The target is the archaeal small ribosomal subunit protein eS17.

Target sequence: MGRIKQASLKRVANDLMENYGGEFTTDFDTDKFKVQEHTDVRSKKIRNRIAGYIVKVTRNKEAEERKEQESLIESSDSKPTDMEQE

Starting nanobody, numbered sequentially like the target: QVKLQESGGGLVQPGESLTLSCAVSVRDSSPNYLGWYRQAPGKQREMVASINRRGNIIYLDSVKGRFTVSRDNTKNTVKLQMNSLKPEDTAIYYCNALWIGDDEIVEYWGQGTQVTVSS

Folding the sequences together gives this model.
Amino acid sequence: MGRIKQASLKRVANDLMENYGGEFTTDFDTDKFKVQEHTDVRSKKIRNRIAGYIVKVTRNKEAEERKEQESLIESSDSKPTDMEQE
Amino acid sequence: QVKLQESGGGLVQPGESLTLSCAVSVRDSSPNYLGWYRQAPGKQREMVASINRRGNIIYLDSVKGRFTVSRDNTKNTVKLQMNSLKPEDTAIYYCNALWIGDDEIVEYWGQGTQVTVSS
């Protein structure tokens, strides 16, 4: 009886993202439903952990894309104190 | 304990075919995922193919169109049909099985079977 290994969790999540990647978002509730829809995993606990990892990966991808767009635009030195970048 | 037993490896010429088979000894249920990995000398082990209980499949890009994975949930076996083999496919091929329970994910590996494609 052991804890869920991070590598095994990532394998399942990566399989889902490879097959259904266009359906996953940064919204946990949406991704939770998509994991349930596309897997035969009966454990809600495991499905939620898979969805959490997928959200994390999706957020990181979007953050990297935003940084690339910012560097391409050569925008000003302004530093918003209370706003996210567009 | 779960045991995985591979068979079907061997020495072949480029362009030839091989079928790998893996029998999974199970007590209760078929694995959620079955698959094949390979490792060539001096390289990292890589996934070649993965298939879940529903039949959803992932392939390594370099083998798409040449390799076909299939599983028999009744016999708990997974097969890898390897067509149009190339010297770059030379490796030890490992069977892999993964179960997902309520609080755990359990993964088992076979001992491997050598596939050699001569030039």
């Amino acid at each position: 009886m052991g804890r869920i290994k991070q590598a095994s969790l990532k394998r399942v999540a990566n399989d889902l993202m490879e097959n259904y990647g266009g359906e996953f978002t940064t919204d946990f509730d949406t991704d939770k439903f998509k994991v349930q829809e596309h897997t035969d995993v009966r454990s809600k606990k495991i499905r939620n952990r898979i969805a959490g990892y997928i959200v994390k990966v999706t957020r990181n991808k979007e953050a990297e894309e935003r940084k690339e767009q910012e560097s391409l635009i050569e925008s000003s030195d302004s530093k918003p104190t209370d706003m996210e970048q567009e | 304990q779960v045991k995985l037993q591979e068979s079907g490896g061997g020495l072949v010429q480029p362009g030839e075919s091989l079928t790998l088979s893996c029998a999974v000894s199970v007590r209760d249920s078929s694995p959620n995922y079955l698959g094949w990995y390979r490792q060539a000398p001096g390289k990292q082990r890589e996934m070649v193919a993965s298939i879940n209980r529903r039949g959803n499949i992932i392939y390594l890009d370099s083998v798409k169109g040449r390799f076909t994975v299939s599983r028999d949930n009744t016999k708990n076996t997974v097969k890898l049909q390897m067509n149009s083999l190339k010297p770059e496919d030379t490796a030890i091929y490992y069977c892999n099985a993964l179960w997902i329970g309520d609080d755990e994910i359990v993964e088992y590996w076979g001992q491997g079977t050598q596939v050699t494609v001569s030039s």

All structures and binding changes here are computed predictions, unconfirmed by measurement.

In the R54Y/I58Y/L98T candidate, the interaction with the target is predicted to weaken. The starting binder's Arg54 hydrogen-bonds to the backbone of target Glu37 and Thr39, and its Ile58 lies against target Asp15 and Glu18. The candidate cannot be placed reliably, leaving the cause open.

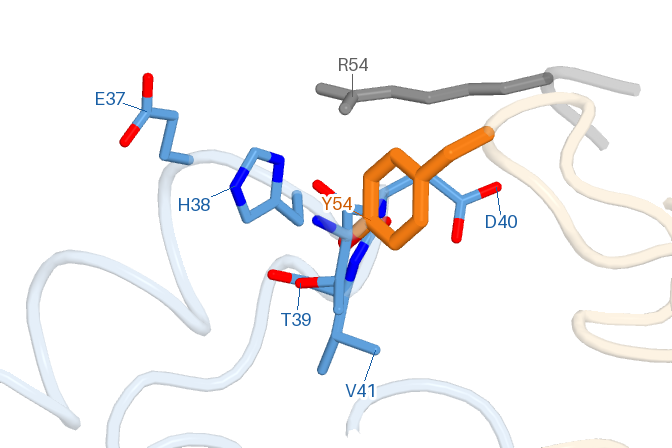
R54Y on the earlier pose near target Glu37 to Val41, with old side chains gray, new ones orange and target residues blue. The close-ups each come from a single predicted structure, whose polar contacts are dashed; a bond that most other predictions lack is treated as absent in the text.

Y33D/L98D/G101S is expected to make the binder far less potent at binding. No dependable pose emerges, but replacing Tyr33, which covers target Val12 and Asp15, with aspartate plausibly sets like charges together.

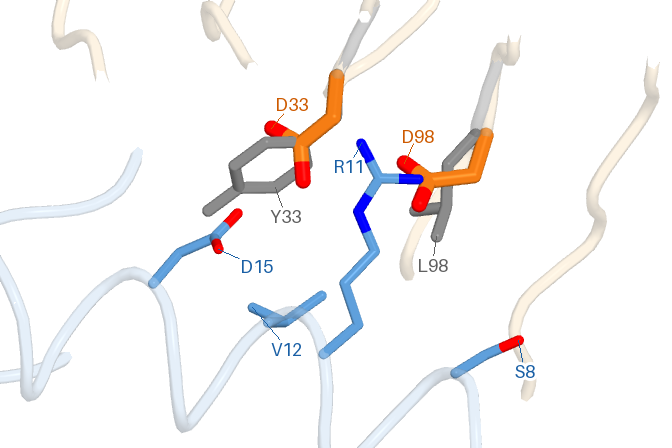
Y33D and L98D on the earlier pose, near target Arg11, Val12 and Asp15.

The sequence containing R53H/R54L/L98Q is predicted to bind much more loosely. Its placement is uncertain, though the shorter, mostly neutral histidine is unlikely to reproduce binder Arg53's salt bridge with target Asp40.

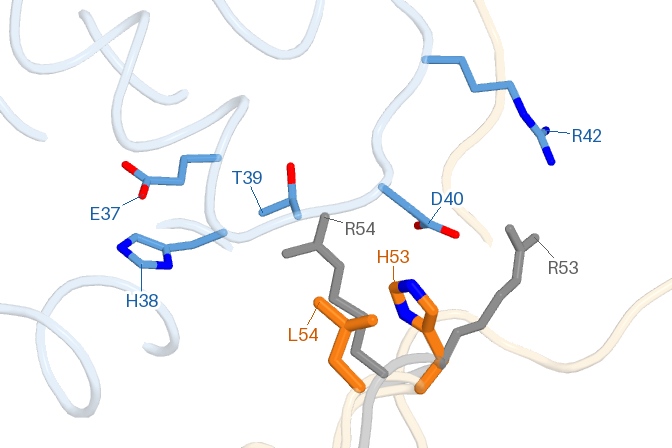
R53H and R54L near target Thr39 and Asp40.

With I57F/L98M, the modelled interaction strengthens. Binder Leu98 only grazed the target, whereas the longer, flexible Met98 rests against target Arg11. In CDR2, Phe57 gains a backbone hydrogen bond to target Asn19. Either mutation may be responsible, and both enter the working design.

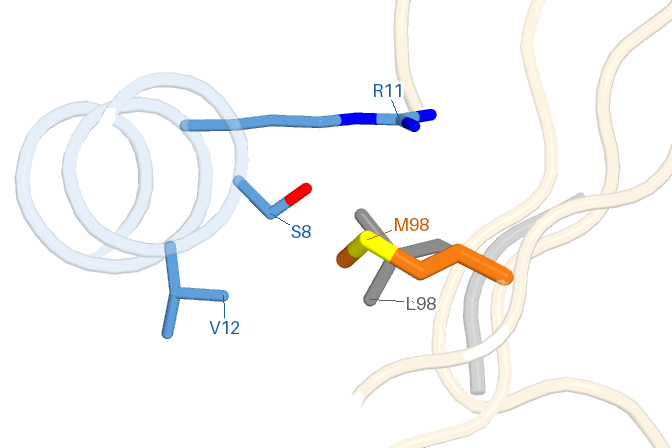
L98M near target Ser8, Arg11 and Val12.

R54N/G101S is predicted to lower binding potency relative to the working design. Binder Asn54, probably too short, keeps none of arginine's hold on target Glu37, His38 and Thr39. Ser101, like the glycine before it, scarcely meets the target.

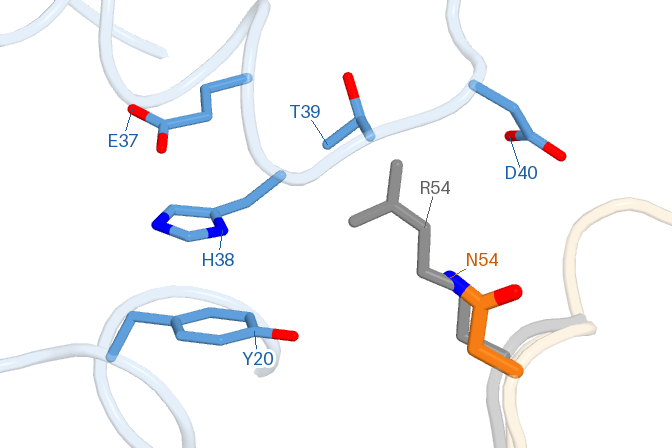
R54N near target Glu37, His38 and Thr39.

The candidate containing F57L/I100F is expected to bind far more loosely. Binder Phe100 adds target Val12 to isoleucine's contacts with Val41 and Ile46. However, Leu57 loses the bond to target Asn19, and binder Ser50 and Met47 release target Arg11. The bulkier ring may disturb the fit.

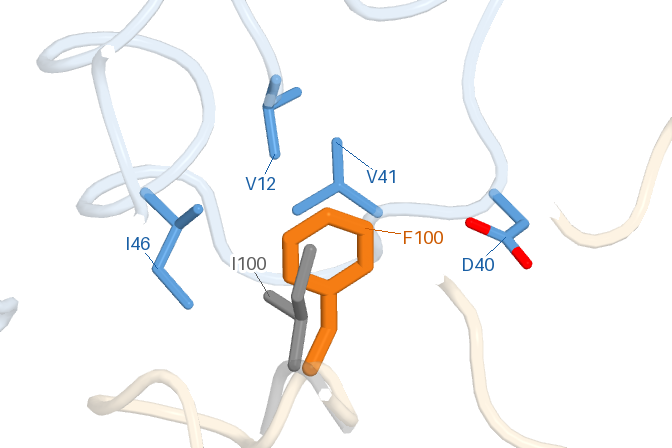
I100F near target Val12, Val41 and Ile46.

In the L34Q/D102T variant, the computed interaction weakens. Binder Thr102 keeps aspartate's backbone hydrogen bond to target Ser43, but Gln34 loses leucine's to target Arg11. Position 34 usually faces the nanobody core, where a polar side chain could unsettle the backbone.

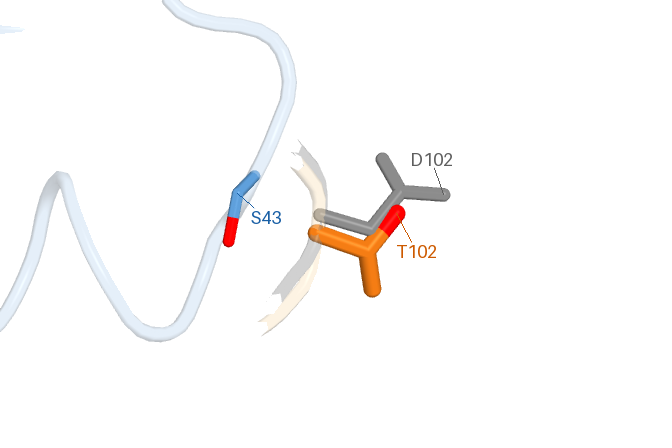
D102T beside target Ser43.

I105L/E107K is predicted to leave the binder far less potent at binding. Leu105 trades contact with target Ile4 for Ile46, while Lys107 gives up glutamate's hydrogen bond to target Ser8. A positive charge near target Arg11 is probably unwelcome.

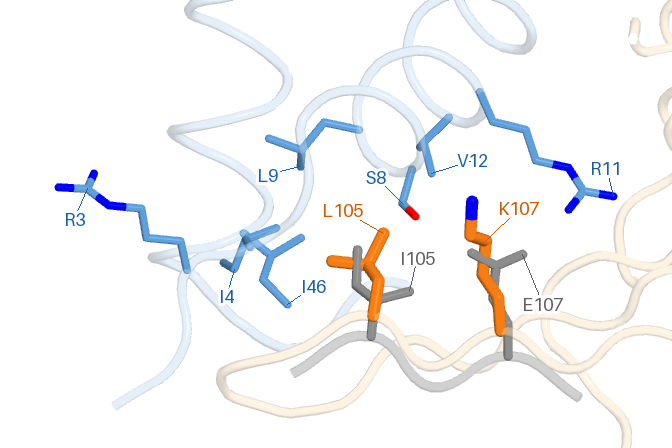
I105L and E107K near target Ile4, Ser8, Arg11 and Ile46.

The sequence containing Y33S/I58L binds more loosely in the prediction. The binder's small Ser33 cannot replace tyrosine's coverage of target Arg11, Val12 and Asp15, or its hydrogen bond to Asp15. Leu58 moves from target Asn14 and Glu18 toward Asn19 and Tyr20.

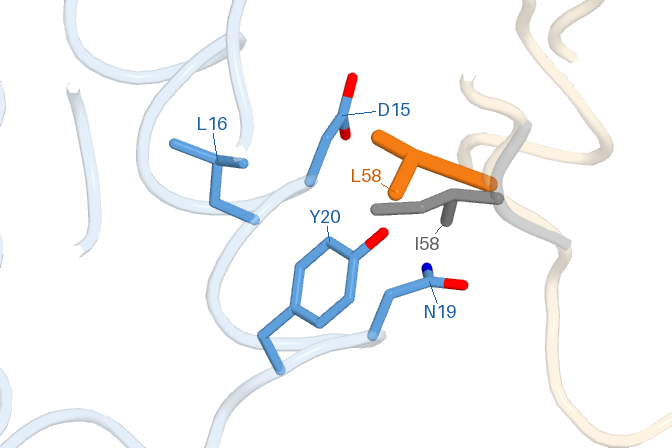
I58L near target Asp15, Asn19 and Tyr20, with the old binder laid onto the new pose.

In the N52S/R54L/E107D candidate, the interaction is predicted to strengthen. Binder Leu54 exchanges arginine's hydrogen bonds for packing against target Thr39 and Asp40, and Met98 reaches target Ser8. The shorter Ser52 and Asp107 lose hydrogen bonds to target Asp15 and Ser8, respectively, so the contacts explain the gain poorly. The three mutations join the working design. R54L also appeared in an earlier unfavorable candidate, a reminder that outcomes belong to whole combinations.

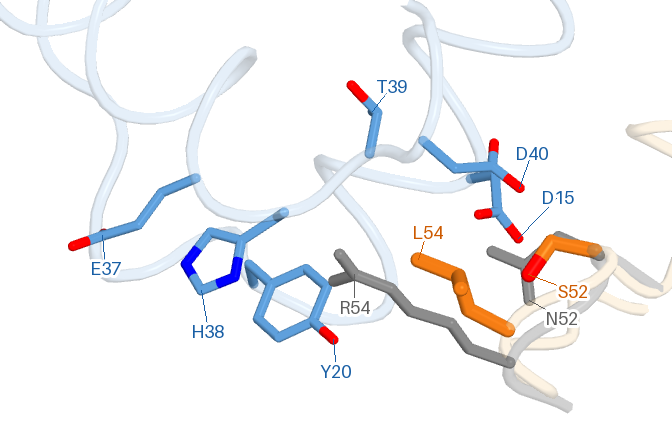
N52S and R54L near target Asp15, Thr39 and Asp40.

S50V/R53K/D107Q is expected to reduce binding potency sharply. Binder Lys53 preserves the salt bridge to target Asp40, and Gln107 gains hydrogen bonds to target Ser8 and Arg11. Yet Val50 lacks the hydroxyl that bonded to Arg11, and binder Leu34 and Met47 also lose that arginine, which may outweigh the gains.

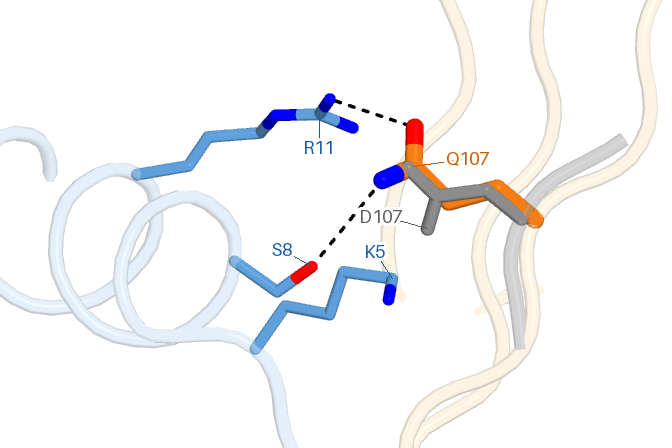
D107Q near target Lys5, Ser8 and Arg11.

The candidate containing I58K/M98Y is predicted to bind much more loosely, with no trustworthy pose. Binder Ile58 had rested on target Glu18, and Met98 on target Ser8 and Arg11. Lysine might seem a natural partner for glutamate, but any benefit is invisible here, and a rigid tyrosine may crowd the helix.

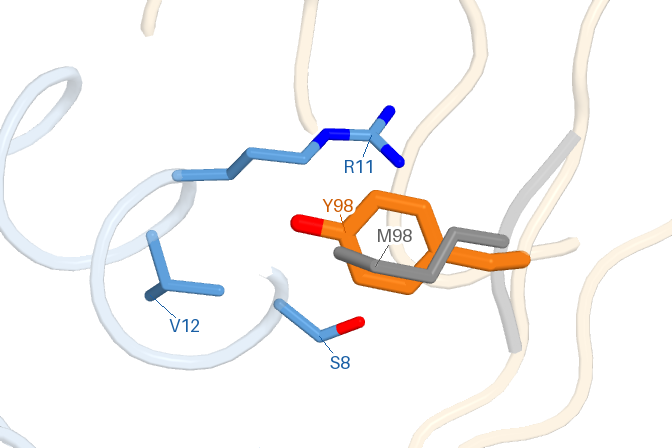
M98Y near target Ser8, Arg11 and Val12.

With L34M/L54R/M98L, the modelled interaction is greatly weakened. Binder Met34 loses the backbone bond to target Arg11, and Leu98 gives up methionine's packing there. The restored Arg54 only brushes target Glu37 to Asp40, so reverting a residue need not restore its contacts.

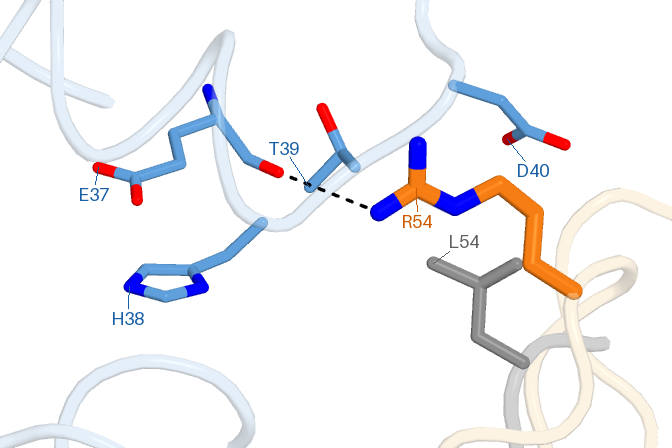
L54R near target Glu37 to Asp40.

L54N/M98L/G101S is predicted to make the binder far less potent at binding. Asn54 loses leucine's contact with target Thr39 and Asp40, and Ser101 remains peripheral. Leu98 touches target Ser8 and Val12 but leaves Arg11, as do binder Leu34 and Met47. Both reversions to Leu98 suggest that methionine suits this site better, though neither isolates it.

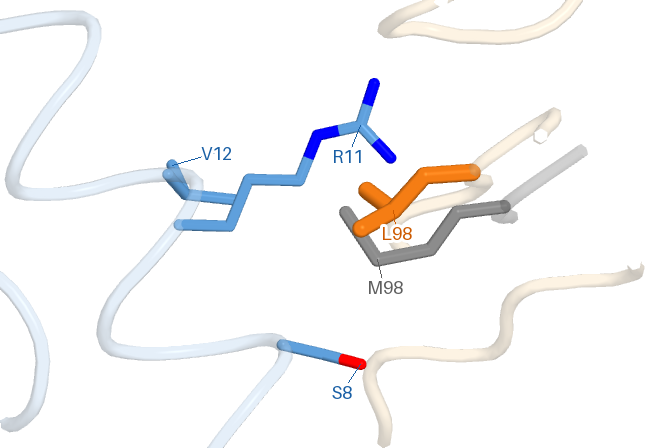
M98L near target Ser8, Arg11 and Val12.

The sequence containing G35K/F57G is expected to bind more loosely. Binder Lys35 forms a salt bridge with target Asp15, but Gly57 loses target Asn19 and the pose shifts, pulling binder Tyr33 off target Val12 and Asp15. The new charge pair apparently cannot repay these losses.

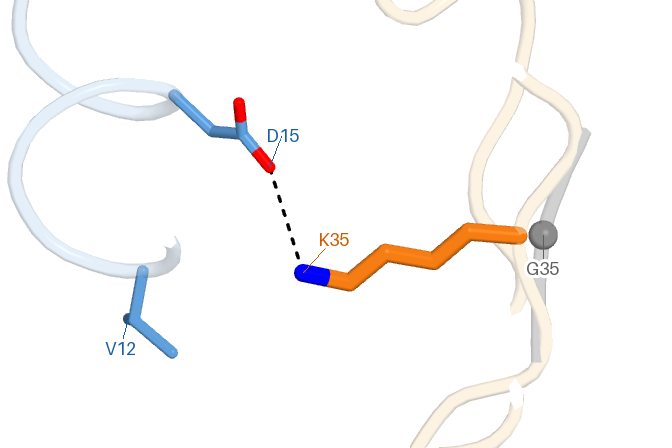
G35K near target Val12 and Asp15, with the old binder laid onto the new pose.

In the L54I/D102W/I105T candidate, the computed interaction strengthens. Binder Ile54 keeps leucine's packing. Trp102 retains the backbone bond to target Ser43 and adds broad contact with Arg42 and Ser43. Thr105 trades isoleucine's hydrophobic contacts with target Ile4 and Ile46 for hydrogen bonds to Ser8 and the backbone of Arg3 and Lys5. These CDR3 changes likely explain the gain, and all three mutations enter the working design.

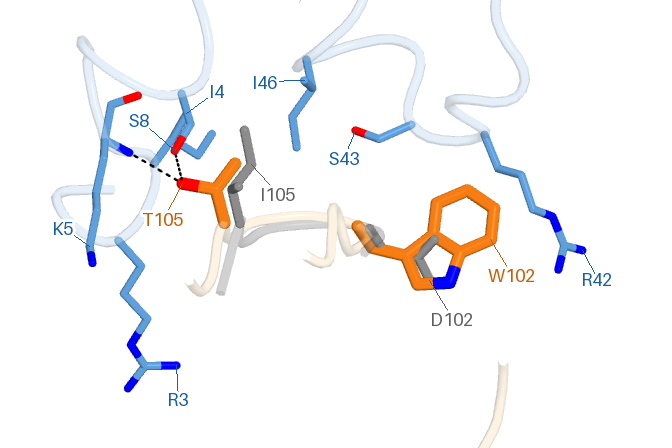
D102W and I105T near target Arg3, Lys5, Ser8, Arg42 and Ser43.

S50K/I54K/N56S is predicted to lower binding potency steeply. The pose is unresolved, but binder Lys50 would put a positive charge where serine bonded to target Arg11, and Ser56 may be too short to keep asparagine's hydrogen bond to target Tyr20.

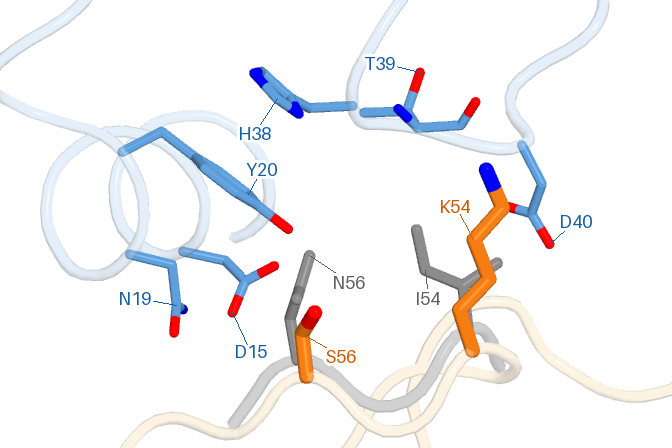
I54K and N56S on the earlier pose, near target Tyr20, Thr39 and Asp40.

The candidate containing Y33N/S50R/N56Y is expected to bind far more loosely. It docks differently, with binder Asn33 on target Tyr20, Arg50 on target Asn19, and Tyr56 on target Glu23 and Glu37. Removing the Tyr33 ring and the Ser50 hydroxyl probably releases the anchorage around target Arg11.

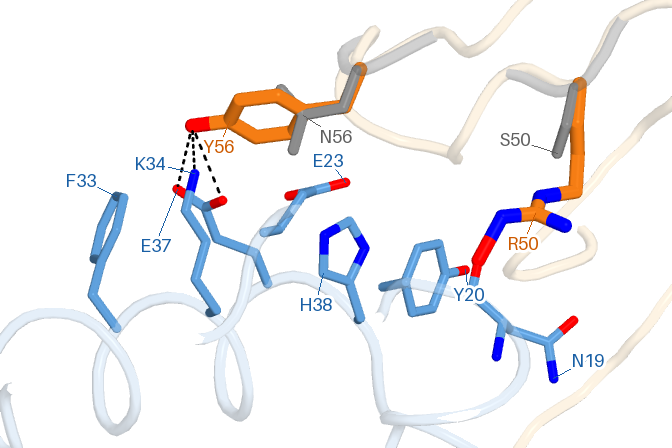
S50R and N56Y near target Asn19, Glu23 and Glu37, with the old binder laid onto the new pose.

The best design overall carries N52S/R54I/I57F/L98M/D102W/I105T/E107D. It has a confidently modelled interface and is predicted to bind far better than the start.

Final sequence: QVKLQESGGGLVQPGESLTLSCAVSVRDSSPNYLGWYRQAPGKQREMVASISRIGNFIYLDSVKGRFTVSRDNTKNTVKLQMNSLKPEDTAIYYCNAMWIGWDETVDYWGQGTQVTVSS

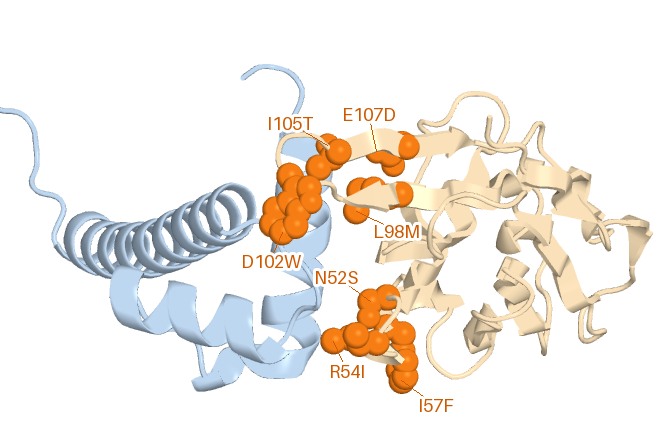
The final complex, with the target pale blue, the binder pale orange and side chains that differ from the start as orange spheres.

The predictions favor a binder that surrounds target Arg11, using hydrogen bonds from Ser50, Asn96 and the Leu34 backbone, and packing from Met47, flexible Met98 and aromatic Tyr33, which also covers target Val12 and Asp15. In CDR2, they favor positive Arg53 opposite target Asp40, a branched hydrophobic residue at 54 against target Thr39 and Asp40, and Asn56, Phe57 and Ile58 along target Glu18 to Tyr20. In CDR3, they favor compact, hydrophobic Ile100 on target Val41 and Ile46, a large aromatic at 102 over target Arg42 and Ser43, acidic Asp103 opposite target Lys45, and small polar Thr105 and Asp107 at target Ser8.

Although no mutation was tested alone, the predictions argue against positive charges at binder positions 50 and 107, shrinking Tyr33, replacing Leu34, and placing asparagine at 54. Above all, they disfavor buying a new contact at the cost of those around target Arg11.